# A minibinder against FMN-dependent NADH:quinone oxidoreductase 1

The target is FMN-dependent NADH:quinone oxidoreductase 1 from Lactiplantibacillus plantarum.

Target sequence: MTKTLIVNAHPDFRNAAHYSVQLEQAFLQLFQTRFPNDTVDVLNLYDTVIPQATVPELLGIWEKQAQHVNLSIEEQRLFAINQQLLQQFKAHHRIVIAMPLHNFNVPARLKDYIDNILVARETFRYTENGSVGLMTDNYRVMLLQASGSIYTRNDRYTPMEFSRLYLDKMFTEIMGFDRFEIVRAQGLQTNGVAVSQALKQAKMDLKAAFERFYD

Starting binder: SYAELYRRLAEFLAEKFSQGPDDHEKLRSEVEELLEKTRADMGDNSEEMQKQQNIGKSIFFFVLIQYQQNGGKLTKEQVKELVALFLAAQ

A model of the two together, with the target as the first chain:
Amino acid sequence: MTKTLIVNAHPDFRNAAHYSVQLEQAFLQLFQTRFPNDTVDVLNLYDTVIPQATVPELLGIWEKQAQHVNLSIEEQRLFAINQQLLQQFKAHHRIVIAMPLHNFNVPARLKDYIDNILVARETFRYTENGSVGLMTDNYRVMLLQASGSIYTRNDRYTPMEFSRLYLDKMFTEIMGFDRFEIVRAQGLQTNGVAVSQALKQAKMDLKAAFERFYD
Amino acid sequence: SYAELYRRLAEFLAEKFSQGPDDHEKLRSEVEELLEKTRADMGDNSEEMQKQQNIGKSIFFFVLIQYQQNGGKLTKEQVKELVALFLAAQ
Repeated sequence: MTKTLIVNAHPDFRNAAHYSVQLEQAFLQLFQTRFPNDTVDVLNLYDTVIPQATVPELLGIWEKQAQHVNLSIEEQRLFAINQQLLQQFKAHHRIVIAMPLHNFNVPARLKDYIDNILVARETFRYTENGSVGLMTDNYRVMLLQASGSIYTRNDRYTPMEFSRLYLDKMFTEIMGFDRFEIVRAQGLQTNGVAVSQALKQAKMDLKAAFERFYD
Repeated sequence: SYAELYRRLAEFLAEKFSQGPDDHEKLRSEVEELLEKTRADMGDNSEEMQKQQNIGKSIFFFVLIQYQQNGGKLTKEQVKELVALFLAAQ
């Protein structure tokens, strides 16, 4: 049975007024209808200890490992959490990321999460010519993104959707995921956009993407 | 309220690691089975239970790391102390 993990990356994740949280709830409703005897694992990043790439944490841990030096007890605890996050990620062939687009990019703790799972010899490996992904056994990722601006008009904003570009490239090109899907609730702070209509369109897009995600 | 989950985990890990296990992937799978059985026994499908199960999985890795650094030897008492230490830091 294919396992599904939702990574909720909204800093205020319990508040259903946030549109990315509403998209996540809509996904869960579709999932319960389609797979009534199955469950979705949910990881709320802003309610989870996520080790950071800092000298006291992951950077120091990785240096000690490269030098074959034993970790301190606190470093062992952080590394244990890193290992659990990595194994959880690898165990789920369907990954859903729900997030607001903040400052053209992903929320900071999602980047911290990515630093825990983009691990050489686990999710990708180096070659003479760059890298090759290891997540090649029918892995798929879907981004549920809420944004104030519109990124699909082929205007100056389109190439500035760095969140999409970053996640697409990291998951498909670096890690080797088979598919990247995006569902956008966008234009939510754009003149002339009816929020209710943007959400209705996003939920229709979600339903279509959901069918492809589990085909 | 989740004390029973961690009690079951601590006892399971203490028993297994005192025996000097060598198949760590099998042990990891057994831990996941224990955590899922405990969830099912409690009838708890909440996100909070999933968070607690994830902490339980991190505890497994913590004990394993200490086991490996200590030459593949941990007593039952040492394992229970490691579990308590991890939980106190959370």

All structures and binding effects here come from computation rather than measurement.

## The two ends of binder helix 3

Design 1 changes the starting binder's glutamine 69 to histidine. The glutamine touches target Asn70 and Gln76 and hydrogen-bonds to the Leu71 backbone. According to the prediction, the mutation makes the binder far worse at holding the target. No reliable complex emerges, perhaps because the ring cannot reproduce that backbone bond.

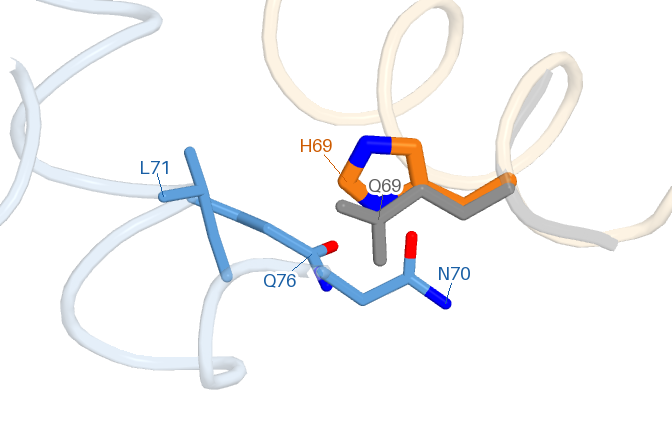
Glutamine 69 to histidine, overlaid on the earlier pose, with the old side chain gray, the new orange, and target Asn70, Leu71 and Gln76 blue. Here and below, any dashes link polar atoms that lie close in one sampled model; the description keeps to bonds found in a majority of the models.

Design 2 changes glutamate 47 to arginine and glutamine 50 to asparagine. The glutamate touches target Val42, bonds to Asn44 and lies near Glu24; the glutamine touches target Asp41 and bonds to the Val40 and Val42 backbone. The pair is predicted to enhance affinity, giving a new running best. Binder Arg47 only grazes the target, while Asn50 keeps the bond to target Val42. Relief of repulsion from Glu24 may help, though neither mutation is tested alone.

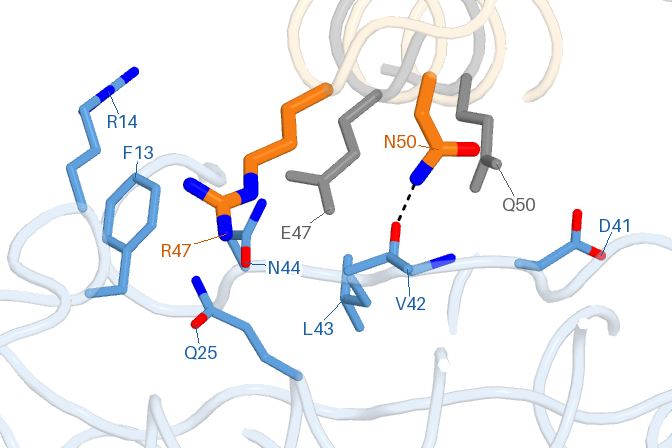
Glutamate 47 to arginine and glutamine 50 to asparagine, near target Val42 and Asn44.

## The binding face of helices 3 and 4

Design 3 changes asparagine 50 to valine, asparagine 54 to histidine, phenylalanine 61 to serine and phenylalanine 86 to glutamine. The asparagines bond to target Val42 and Gln88, and the rings cover the target helix between Arg77 and Gln87. This variant's computed affinity is far below the running best's. It finds no dependable placement, plausibly because much nonpolar packing is lost.

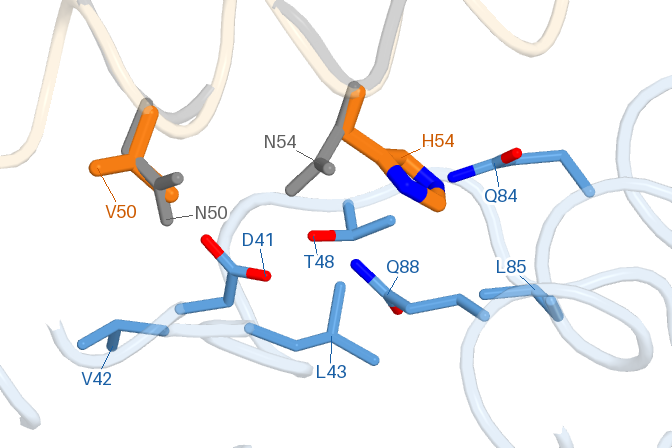
Asparagine 54 to histidine and asparagine 50 to valine, overlaid near target Val42 and Gln88.

Design 4 changes serine 58 to aspartate, leucine 85 to methionine, alanine 89 to glutamine and glutamine 90 to tyrosine. On the target, the serine meets Ile81 and Gln84, the leucine Ile73 and the alanine Arg77, which the glutamine brushes. Predicted binding is sharply down against the running best. The complex is uncertain; burying a charge against Ile81 could be one cost.

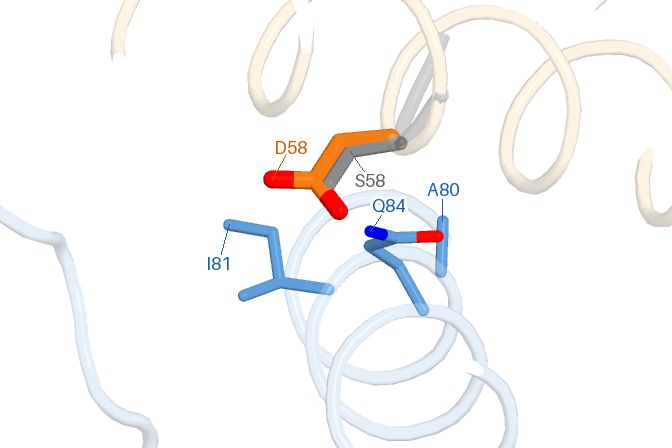
Serine 58 to aspartate, overlaid near target Ala80, Ile81 and Gln84.

Design 5 changes glutamine 66 to serine, shortening a hydrogen-bond partner of target Gln76. Carrying it, the binder is expected to attach much less firmly. The bond survives, binder Gln69 gains packing against target Leu71, and binder Leu85 loses target Ile73. These small shifts do not readily explain so large a drop.

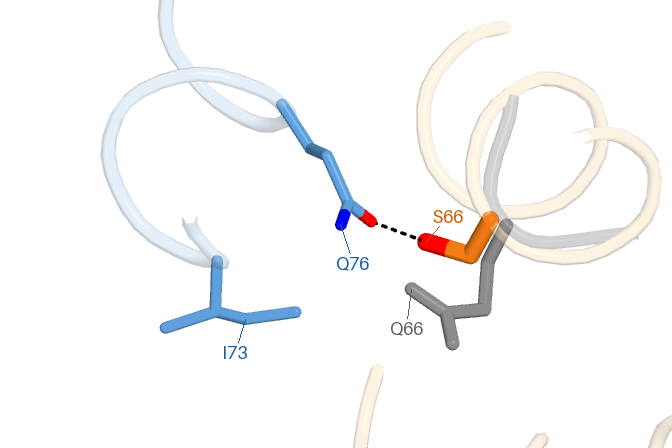
Glutamine 66 to serine, beside target Ile73 and Gln76.

## The middle of helix 3

Design 6 changes phenylalanine 61 to arginine. The ring lies across target Ala80, Gln83, Gln84 and Gln87. With arginine, the modelled binder holds the target far less firmly. No convincing arrangement results, suggesting that a flexible, charged chain substitutes poorly for a flat ring.

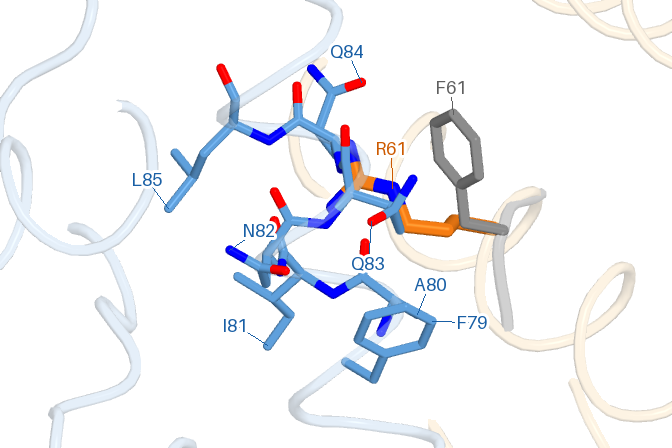
Phenylalanine 61 to arginine, overlaid near target Ala80, Gln83 and Gln84.

Design 7 changes the same phenylalanine 61 to threonine. The prediction makes this binder worse at holding the target, though less drastically. Threonine reaches target Ala80, Gln83 and Gln84, bonding to the last, but misses Gln87. Binder Arg28 and Asn54 gain contacts while Ser58 and Ile65 lose some. New hydrogen bonds apparently cannot replace the ring's broad coverage.

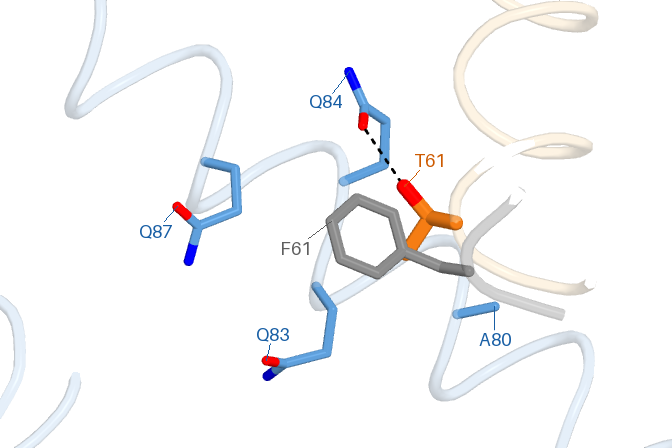
Phenylalanine 61 to threonine, with target Ala80, Gln83, Gln84 and Gln87.

## Around target Gln76 and Arg77

Design 8 changes lysine 51 to arginine, phenylalanine 62 to tyrosine, leucine 85 to isoleucine and phenylalanine 86 to valine. The lysine forms a salt bridge with target Asp47; the others together cover target Ile73, Gln76, Arg77 and Ile81. The set is predicted to reduce affinity greatly. The salt bridge disappears, Ile73 is nearly uncovered and binder Val86 makes no lasting contact, so several losses probably add up.

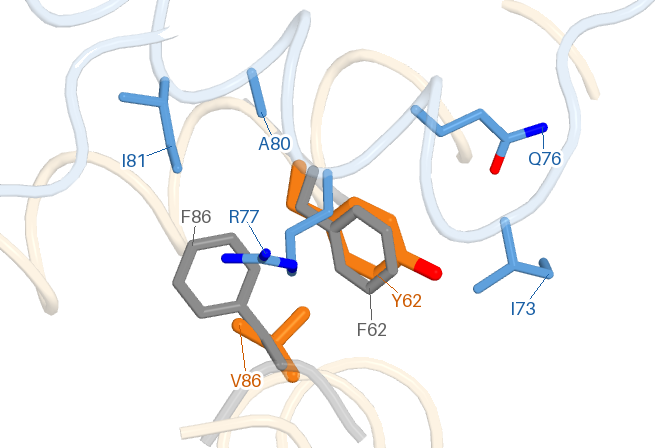
Phenylalanine 62 to tyrosine and phenylalanine 86 to valine, near target Ile73, Arg77 and Ile81.

Design 9 changes isoleucine 65 to phenylalanine, glutamine 69 to asparagine, phenylalanine 86 to aspartate and alanine 89 to glutamine. On the target, the isoleucine meets Gln76, Phe79 and Ala80, the glutamine bonds to Leu71, and the other two touch Arg77. Modelled affinity is much lower than the running best's. No trustworthy complex forms; crowding at binder position 65 and lost packing at 86 are possible causes.

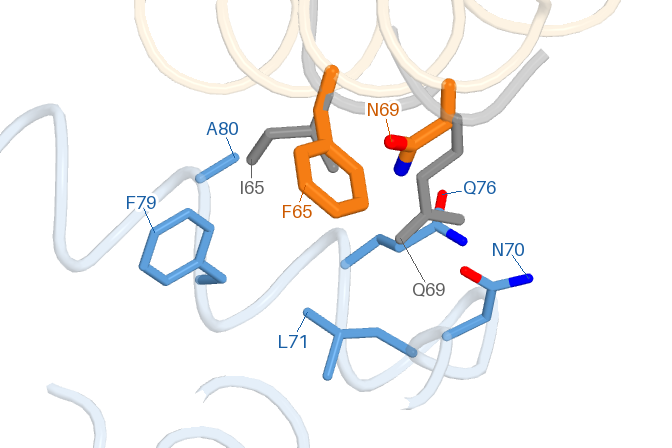
Isoleucine 65 to phenylalanine and glutamine 69 to asparagine, near target Leu71, Gln76 and Phe79.

Design 10 changes asparagine 50 to valine, phenylalanine 62 to aspartate, alanine 89 to glutamine and glutamine 90 to isoleucine. The asparagine bonds to target Val42; the rest adjoin target Arg77, with the ring also covering Ile73 and Gln76. Computed binding falls steeply. The binder's placement is unresolved, but Arg77 may be better served by packing than by an opposite charge.

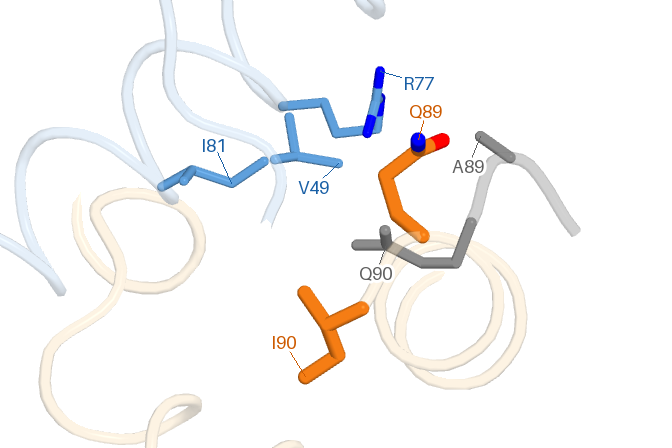
Alanine 89 to glutamine and glutamine 90 to isoleucine, overlaid near target Val49, Arg77 and Ile81.

## The target strand

Design 11 changes serine 1 to glycine, serine 29 to glutamine, alanine 40 to lysine and asparagine 50 to glutamine. Only the asparagine has a steady target contact, the Val42 backbone. Carrying these, the binder is expected to attach more firmly, and it becomes the running best. The restored Gln50 bonds to the backbone of both target Val40 and Val42, while binder Arg28 and Arg47 settle against target Gln87 and Val42. Glutamine's reach is a plausible reason, although the other mutations may contribute.

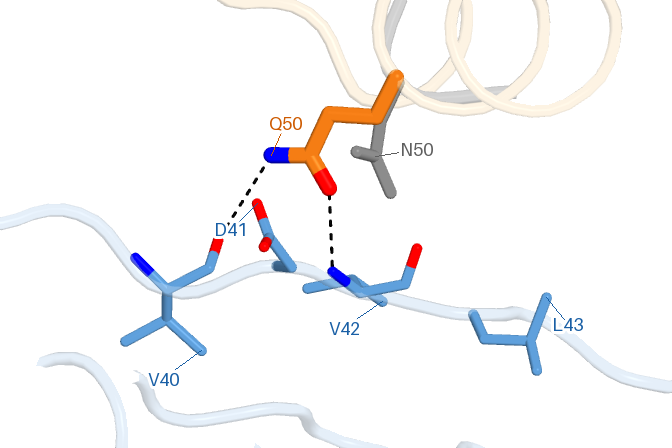
Asparagine 50 to glutamine, beside target Val40 and Val42.

## Along the target helix

Design 12 changes lysine 57 to histidine, where the lysine rests against target Gln84. With histidine, the modelled binder holds about as firmly, and the mutation is not kept. Histidine only skims Gln84, so this contact probably matters little.

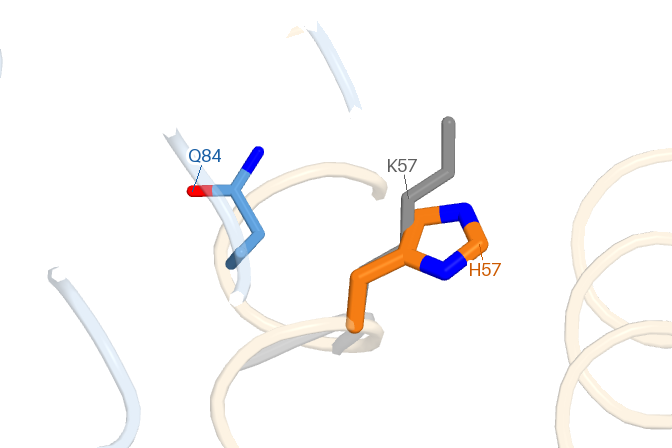
Lysine 57 to histidine, beside target Gln84.

Design 13 changes phenylalanine 61 to asparagine, again replacing the ring over target Ala80, Gln83, Gln84 and Gln87. According to the prediction, the binder becomes far worse at holding the target. It has no well-defined placement; a small amide presumably covers too little of this surface.

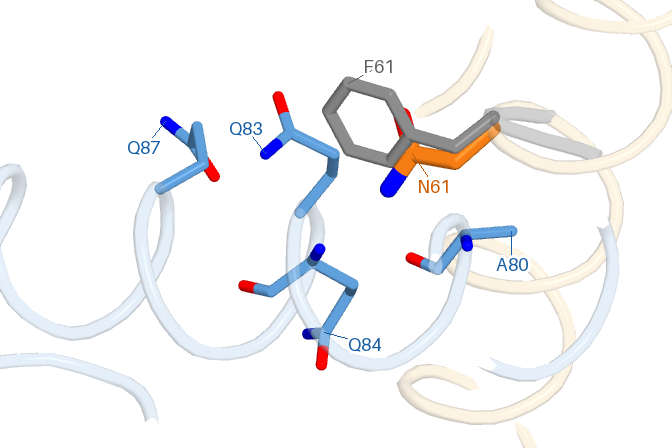
Phenylalanine 61 to asparagine, overlaid near target Ala80, Gln83, Gln84 and Gln87.

Design 14 changes phenylalanine 61 to tyrosine on that same patch. This is predicted to roughly preserve affinity, and the running best stands. Tyrosine loses target Gln87 but covers the other three residues. Threonine reaches those too, so the aromatic ring itself seems to matter.

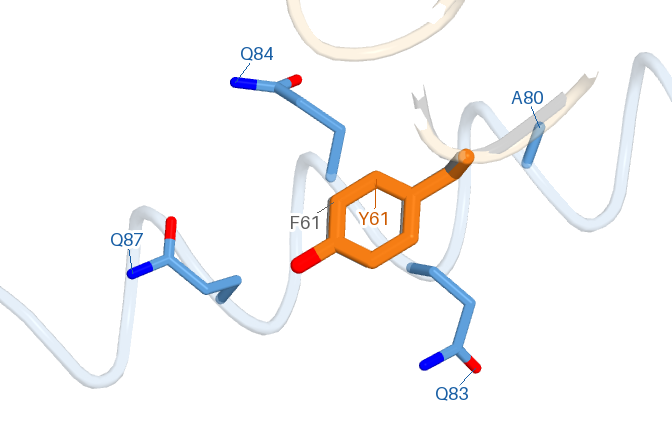
Phenylalanine 61 to tyrosine, with target Ala80, Gln83, Gln84 and Gln87.

Design 15 changes glutamine 66 to serine, now in design 11, where the glutamine still bonds to target Gln76. Its computed affinity is higher, and it becomes the running best. Serine keeps the bond, and binder Gln69 gains packing against target Leu71. Unlike in design 5, binder Leu85 stays on target Ile73. That may contribute, but the contacts do not fully explain the reversal.

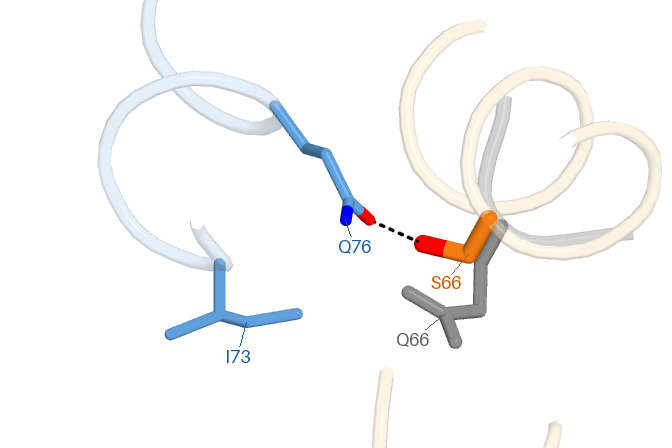
Glutamine 66 to serine, with target Ile73 and Gln76.

Design 16 changes serine 66 to leucine and glutamine 90 to tyrosine, replacing hydrogen-bond partners of target Gln76 and Arg77. With both, the binder is predicted to hold far less firmly. Leucine touches target Ile73 and Gln76, and tyrosine Val49 and Ile81. Binder Gln69 switches its bond from target Leu71 to Gln76. The lost bonds seem to outweigh both the added packing and a new salt bridge from binder Arg47 to target Glu24.

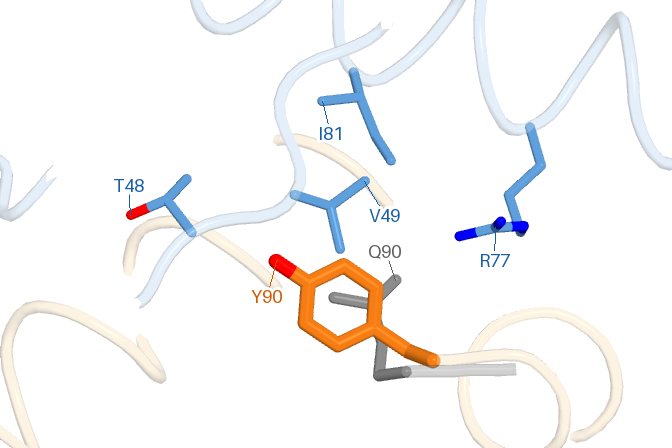
Glutamine 90 to tyrosine, near target Val49, Arg77 and Ile81.

Design 17 changes arginine 47 to valine, phenylalanine 62 to methionine, isoleucine 65 to valine and phenylalanine 86 to alanine. The arginine touches target Val42, and the others line the target helix from Ile73 to Ile81. The prediction makes this binder much worse at holding on. Binder Val47 keeps its contact, but Met62 and Val65 lose target Ile73 and Ala80 respectively, and the alanine has no steady partner. Thinner packing is the likely cost.

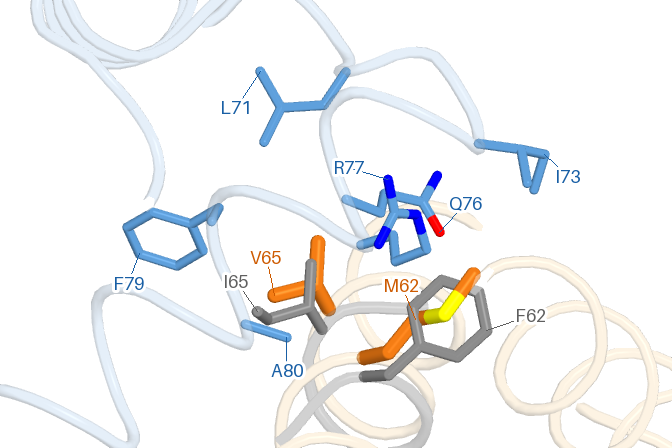
Phenylalanine 62 to methionine and isoleucine 65 to valine, near target Ile73, Gln76 and Ala80.

## The whole interface

Design 15 is the best overall, with predicted binding far better than the start's. It carries Gly1, Gln29, Lys40, Arg47 and Ser66, and its interface is modelled with confidence.

Final binder: GYAELYRRLAEFLAEKFSQGPDDHEKLRQEVEELLEKTRKDMGDNSREMQKQQNIGKSIFFFVLISYQQNGGKLTKEQVKELVALFLAAQ

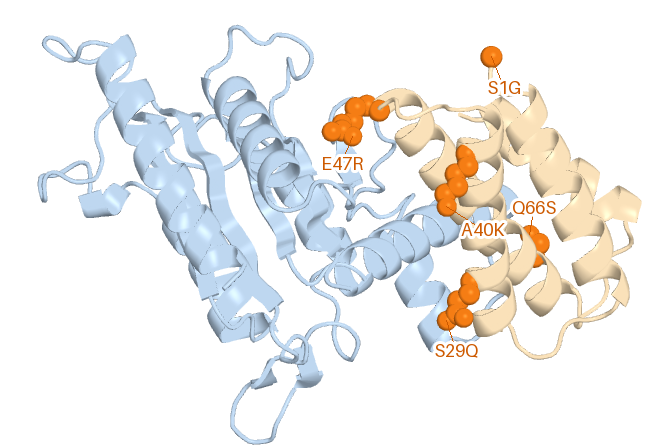
The final complex, with the target pale blue, the binder pale orange and side chains that differ from the start as orange spheres.

The predictions favor an aromatic ring at binder position 61, over target Ala80, Gln83 and Gln84. They also favor the binder's hydrophobic Phe62, Ile65, Leu85 and Phe86 along that helix, although this evidence comes from combined mutations.

Around this core, they favor glutamines at binder positions 50 and 69 to reach the target backbone, and hydrogen-bonding side chains at 66 and 90. Serine at 66 helps in only one of two backgrounds. Arginine at 47 accompanies a gain, and position 57 tolerates histidine. The changes to avoid are small polar residues or arginine at 61, histidine at 69, and combinations that shrink the hydrophobic core, add charge to it or trade the surrounding hydrogen bonds for bulk.